The target is the ribosomal silencing factor RsfS from Desulfomonile tiedjei.

Target sequence: MAPEKTSKEKAEVFLRSALFKKAVDPVLIRLEKLTSLTDYFLIVSAGSGKQVKAIAEAIMQEAHDLGIPRLSAEGVQQGSWALLDYGDVIVHVFQKAVREFYDLEGLWAEAPREEFSRDLKEEIEAGANSPEEEDDWD

Starting nanobody, numbered sequentially like the target: QVQLVESGGGLVRTGGSLRLSCAASGSSSSIYGFKWYRQAPGLQREWIATIISYSLPLYASSVEGRFTGSRENEETVYLYLNNLEPEDTAVYYCEVLDTSTDESYWGQGTQVTVSS

Predicted structure:
């Protein structure tokens, strides 16, 4: 029997797919002991609705290939805010202005933010150093 | 330009209910979602609910279970205030995001007063 992924490991798999599609500003919020809704929110930003859709579809394809079941997917085609519910991890892919408007991070300001693994931290930092080409996503 | 009108406020007794409405109008139809806030005299404005058409509504812990938001259509949202307490006395505001401009807009507010 293959080892089961932890909820954090699932979130990092999802983040790798998102970063491949140039998602930015990832945040991982740990909710495990604060609510029964889920264990983690993974939140990322995109520069356009087309990019939101591309990121969400990349995550869904990777999860499918790994046998990670999805409970629901909402907002993918509209591209303002895609919500991918995997049970113990909920992924939020936002356009930047929508992320600020909805402000999930403010709602959960007291919840701990999780550190990403070292290689992901380095990949996140590399993407932040070249934001203009990511903002031109069409 | 988007214009917002809140309505439905009034005076109610403790334990009562009200339905607030927020109606958006103007030159843009790219309204993403609605947020509700309230501000009691001398206090900072408090977020209380976020309502969008295709996703779970969110509520502040102070009102969860008592307030329910629903979206009538793309331009109108309701906030049902149940089991009201004197601490719910405030001016209630709504805010919308127009995704065509990435700008948000506010209404002028509607007064809710809860008496013992």
């Amino acid at each position: 029997m293959a080892p089961e992924k932890t909820s954090k490991e699932k979130a990092e798999v999802f983040l790798r797919s998102a970063l491949f599609k140039k998602a930015v500003d990832p945040v991982l919020i740990r909710l495990e002991k604060l609510t029964s809704l889920t264990d983690y929110f993974l939140i990322v930003s995109a520069g356009s609705g087309k990019q939101v859709k591309a990121i969400a579809e990349a995550i869904m394809q990777e999860a499918h290939d790994l046998g990670i079941p999805r409970l629901s997917a909402e907002g993918v085609q509209q591209g303002s805010w895609a919500l991918l519910d995997y049970g113990d991890v909920i992924v939020h892919v936002f356009q930047k202005a929508v992320r600020e408007f909805y402000d999930l991070e403010g709602l959960w300001a007291e919840a701990p933010r999780e550190e990403f693994s070292r290689d992901l931290k380095e990949e996140i930092e590399a993407g932040a150093n070249s934001p203009e080409e990511e903002d031109d996503w069409d | 330009q988007v214009q917002l009108v809140e309505s439905g406020g009034g005076l109610v007794r403790t334990g009562g209910s009200l339905r607030l409405s927020c109606a958006a109008s103007g030159s843009s139809s790219s309204i993403y979602g609605f947020k509700w806030y309230r501000q009691a005299p001398g206090l900072q404005r408090e977020w209380i609910a976020t309502i969008i058409s295709y996703s779970l509504p969110l509520y502040a812990s102070s009102v969860e279970g008592r307030f329910t938001g629903s979206r009538e259509n793309e331009e109108t949202v309701y906030l049902y205030l149940n089991n009201l307490e004197p601490e719910d006395t405030a001016v209630y505001y709504c805010e919308v995001l127009d995704t065509s401009t990435d700008e948000s807009y506010w209404g002028q507010g509607t007064q809710v007063t809860v008496s013992s």

All structures here were predicted, and all effects on binding were computed from them, not measured.

Round 1 changed the binder's Y to T at position 32 and L to F at position 56, and predicted affinity rose. In CDR1, T32 kept the tyrosine's contact with target S80 and added a hydrogen bond. In CDR2, where leucine had found no steady partner, F56 lay against target L37, F41, L83, I90 and H92, a largely nonpolar patch suited to an aromatic ring. Binder S53 and S55 also gained hydrogen bonds to target E74, while binder Y54 lost its hold on E74, G75 and W81. Either substitution may have helped, and both entered the incumbent, the best design so far.

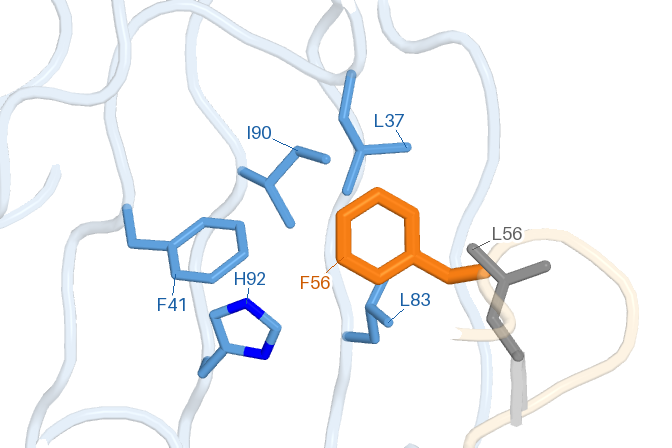
L to F at binder position 56 beside target L37, F41, L83, I90 and H92, with the old side chain gray, the new one orange and the target blue. These views use one predicted model apiece and draw its polar contacts as dashes; some don't hold up in repeat predictions, and the text doesn't count them.

Round 2 tried I to D at position 31 and T to Y at position 99. Predicted affinity fell sharply. Binder I31 had made no steady contact, and T99, in CDR3, had only grazed target S80 and V98. The variant could not be placed reliably, and those sparse contacts did not explain the loss.

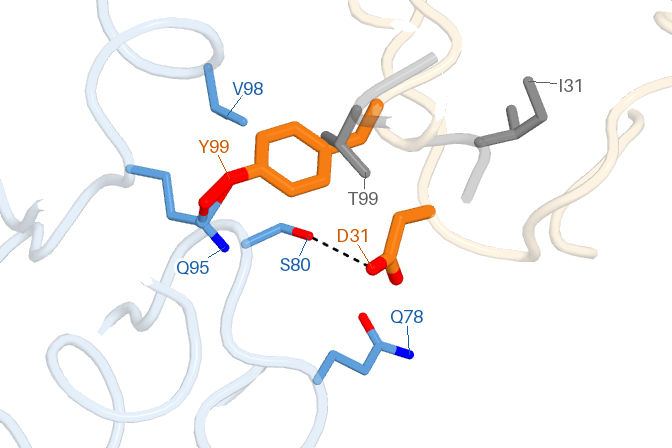
T to Y at binder position 99 and I to D at 31, with target Q78, S80, Q95 and V98.

Round 3 paired T to Y at position 99 with D to G at position 102, leaving predicted affinity about the same. The larger Y99 reached target S80, Q95 and V98, while glycine gave up most of the aspartate's contact with target A97. A gain may have offset a loss, and the incumbent stayed.

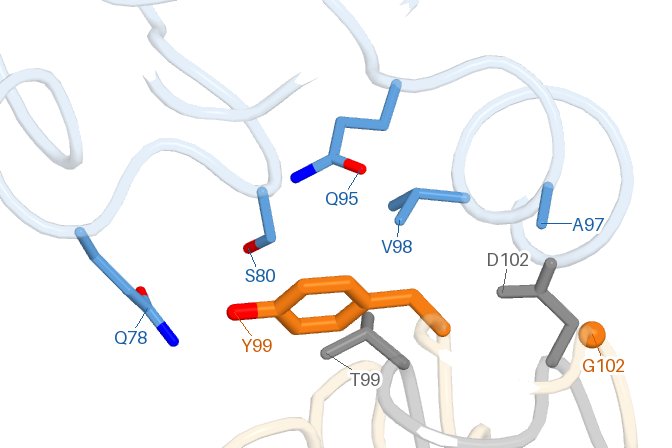
T to Y at binder position 99 and D to G at 102, near target Q78, S80, Q95, A97 and V98.

With I to D at position 31 and D to G at position 102 in round 4, computed binding again held level. Binder D31 touched target S80, and G102 merely brushed A97. Both substitutions from round 2 had now been tolerated in other pairings, so that loss may have depended on their combination.

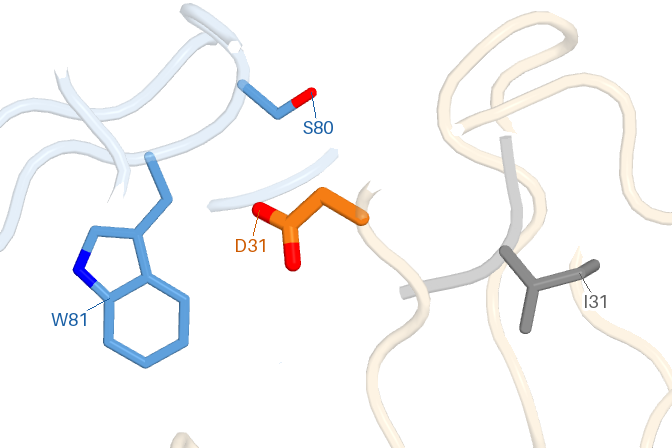
I to D at binder position 31 near target S80 and W81, with the old binder superimposed on the new pose.

In round 5, F to L at position 34 and I to W at position 52 lowered predicted affinity. Binder F34 had only skimmed target Y102, whereas I52 had rested against W81. The variant's placement was uncertain, but tryptophan may have been too bulky there, or losing F34 may have disturbed the nanobody's core.

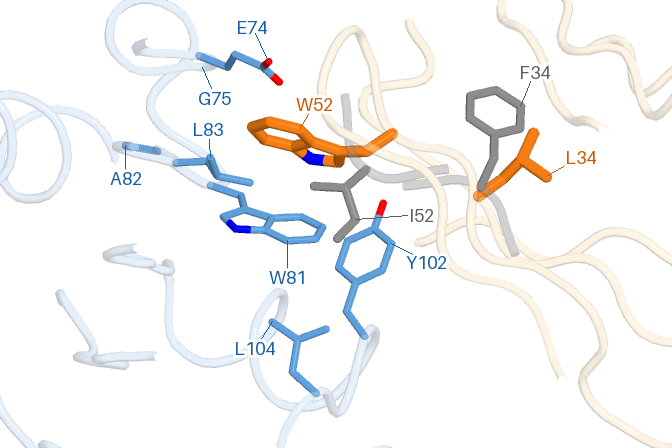
I to W at binder position 52 and F to L at 34, with target residues including W81, L83 and Y102.

Round 6 introduced L to P at position 97 and S to D at position 104, and the modelled interface deteriorated. Binder L97 had covered V98 and F101 on a target helix, and S104 had also met F101. No dependable pose emerged. Proline could have distorted CDR3, and aspartate would be a poor neighbour for a nonpolar ring.

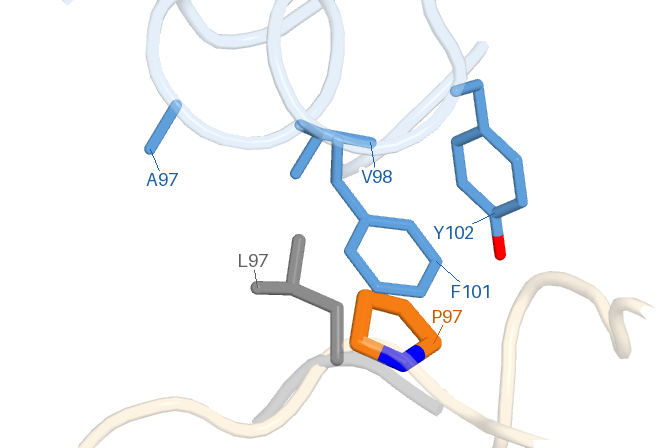
L to P at binder position 97, with target A97, V98, F101 and Y102.

Round 7 brought S to N at position 55 and L to P at position 58, with little change in predicted affinity. Binder N55 lost the serine's hydrogen bond to target E74. P58 sat against target L107, where leucine had only lightly touched L104 and L107. That hydrogen bond seemed dispensable in this pairing, and the incumbent remained.

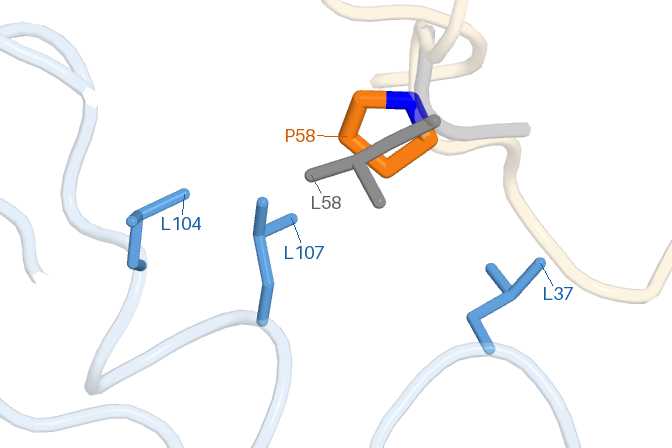
L to P at binder position 58, with target L37, L104 and L107.

Computed binding after F to L at position 56 and L to F at position 97, in round 8, was essentially unchanged. Binder L56 retained target L37, F41 and L83 but lost I90 and H92, while F97 added target A97 and Y102 to V98 and F101. Nearby, binder T32 and K35 gained contacts, and T50 and D102 lost some. Moving the aromatic bulk between loops apparently traded one nonpolar surface for another, and neither substitution was kept.

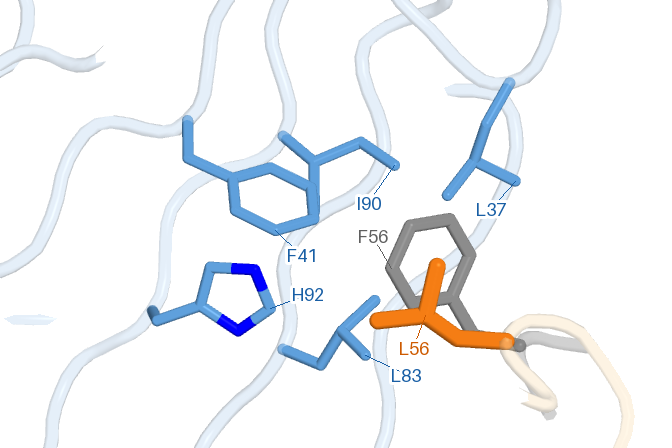
F to L at binder position 56, with target L37, F41, L83, I90 and H92.

Round 9 made G to W at position 33 and V to W at position 96. Predicted affinity decreased steeply. The backbone of binder G33 had hydrogen-bonded to target Y102, while V96 had scarcely reached F101. The variant had no trustworthy pose, and either large ring might have obstructed that close approach.

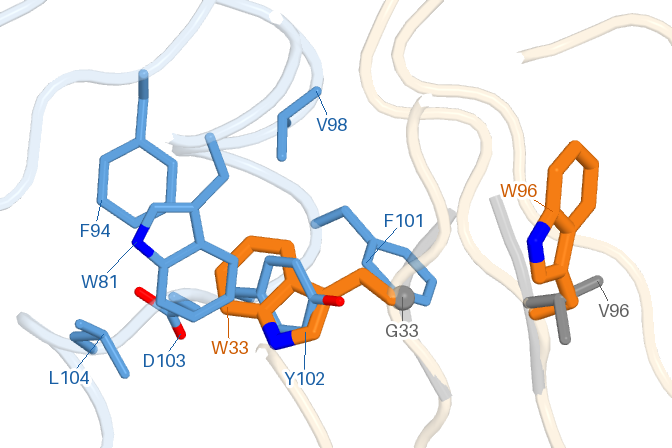
G to W at binder position 33 and V to W at 96, overlaid on the earlier pose, with target residues including W81, F101 and Y102.

In round 10, with G to S at position 33 and Y to F at position 54, predicted affinity was much lower, and the binding arrangement was unresolved. Binder Y54 had made only marginal contact with target E74, so its hydroxyl seemed a small loss. The likelier cause was position 33, where even serine may have crowded target Y102.

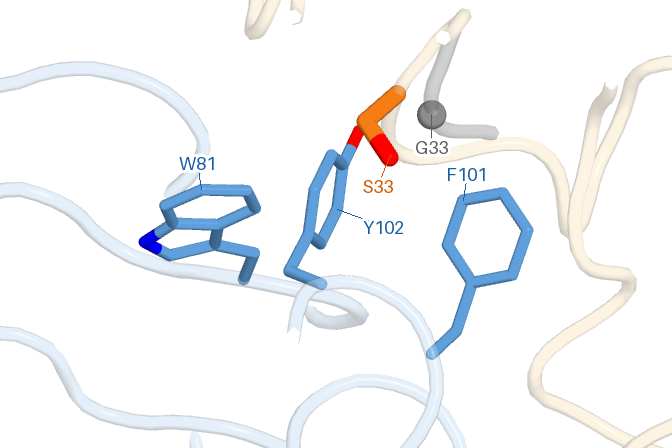
G to S at binder position 33, overlaid on the earlier pose, with target W81, F101 and Y102.

Round 11 combined G to Y at position 33 with F to L at position 56, and computed binding went far down. The model could not settle the variant's position. Since L56 had been tolerated in round 8, suspicion again fell on replacing the glycine beside target Y102.

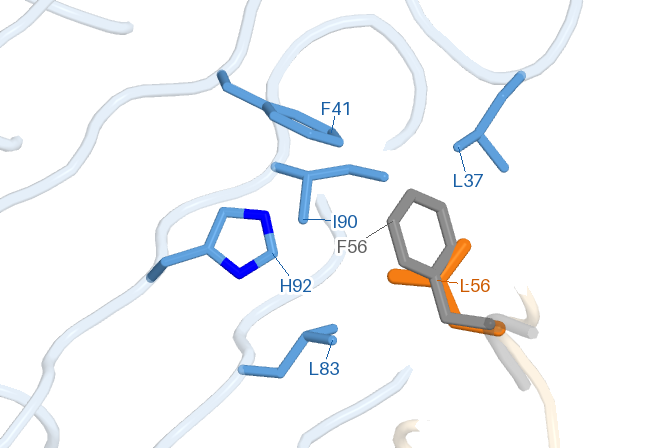
F to L at binder position 56 beside target L37, F41, L83, I90 and H92.

For S to R at position 55 and D to P at position 102, in round 12, predicted affinity stayed level. Binder R55 exchanged the hydrogen bond to target E74 for one to S72 and a salt bridge with D85. P102 still met target A97, and binder K35 and T99 gained contacts with Y102 and V98, respectively. The incumbent stood, perhaps because a surface salt bridge repays little more than the cost of shedding water.

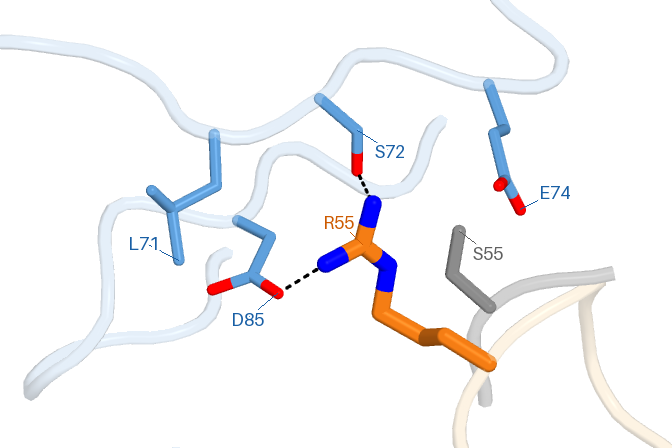
S to R at binder position 55, with target L71, S72, E74 and D85.

Round 13 tested G to N at position 33 and F to I at position 56. The modelled interface deteriorated severely, leaving no credible pose. Isoleucine may have fitted the patch around target L83 poorly. However, every variant lacking binder G33 had fared much worse, suggesting a need for glycine's small size or backbone freedom, although it was never changed alone.

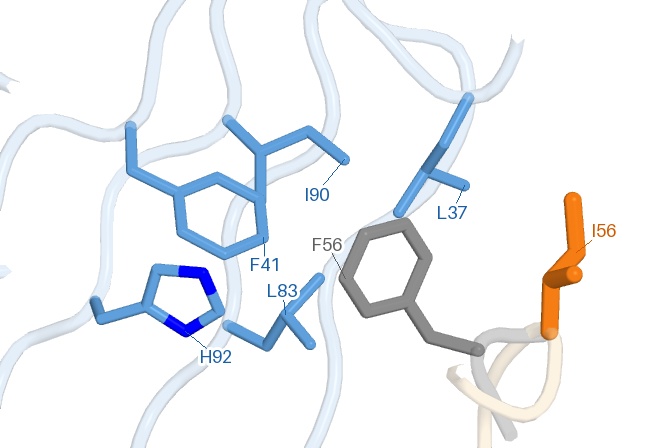
F to I at binder position 56, with target L37, F41, L83, I90 and H92.

Round 14 changed Y to Q at position 54 and L to F at position 58, and predicted affinity increased. Binder Q54 had no steady partner, giving up only a faint contact with target E74. F58 pressed against target F41, L104 and L107, plausibly filling nonpolar space that leucine and proline had left open. The contacts pointed to F58, though its effect was not isolated, and both substitutions joined the incumbent.

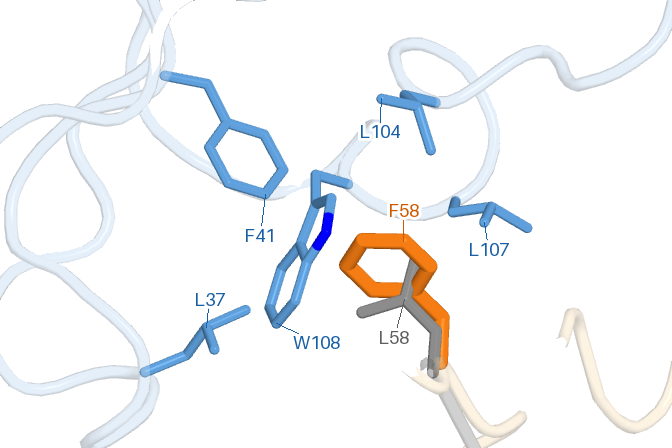
L to F at binder position 58, with target L37, F41, L104, L107 and W108.

With P to M at position 57 and T to Y at position 99 in round 15, computed binding went up. Neither residue at binder position 57 engaged the target steadily, but Y99 turned the threonine's glancing contacts with target S80 and V98 into firmer packing. Tyrosine had brought no net gain in earlier pairings, so its value may have depended on context, or removing proline may have relaxed CDR2. Both were carried forward.

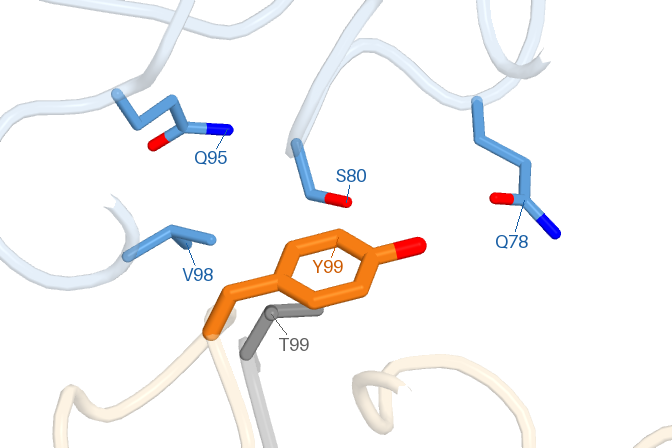
T to Y at binder position 99, with target Q78, S80, Q95 and V98.

Round 16 made S to L at position 29 and E to K at position 103, and predicted affinity was higher. Neither binder position had a steady target contact before or after, and binder F56 lost its contact with target F41. The contacts did not explain the gain, but both substitutions were retained.

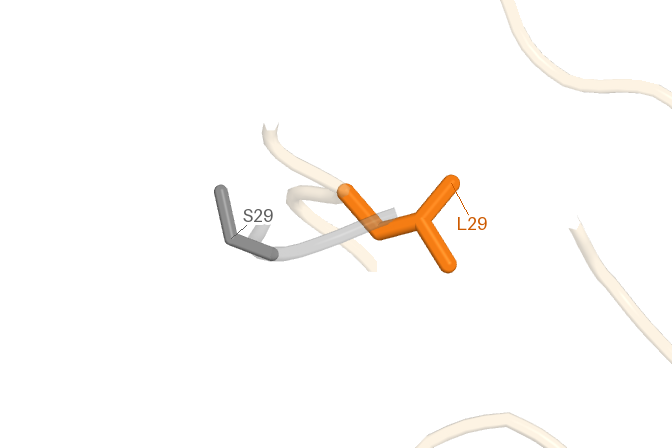
S to L at binder position 29, with no target residue near enough to be drawn.

That variant was the best overall, with a confidently modelled interface and far higher predicted affinity than the start.

Final nanobody: QVQLVESGGGLVRTGGSLRLSCAASGSSLSITGFKWYRQAPGLQREWIATIISQSFMFYASSVEGRFTGSRENEETVYLYLNNLEPEDTAVYYCEVLDYSTDKSYWGQGTQVTVSS

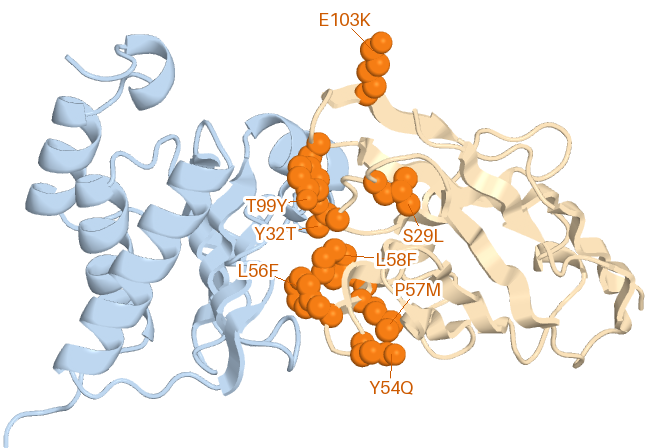
The final complex, with the target pale blue, the binder pale orange and side chains that differ from the start as orange spheres.

The predictions favored a binder that covered the target's nonpolar surface with well-fitted side chains. Phenylalanines at binder positions 56 and 58 together met target W81, L83, H92, L104 and L107, supported by I52 against W81 and framework W47 against L107. At target F101 and Y102, the preferred arrangement was glycine at binder position 33, a nonpolar leucine or phenylalanine at 97, and K35 hydrogen-bonding to the F101 backbone, with T50, E95 and S104 alongside. The polar edge was served by hydroxyl groups: binder T32 bonded to target S80, Y99 to Q78, and S53 and S55 to E74, although position 55 tolerated other polar residues.

With the caution that substitutions always came in pairs, the predictions argued most strongly against replacing G33 or combining D31 with Y99. They also disfavored the pairs carrying tryptophan at binder position 52 or 96, and proline at 97 with aspartate at 104.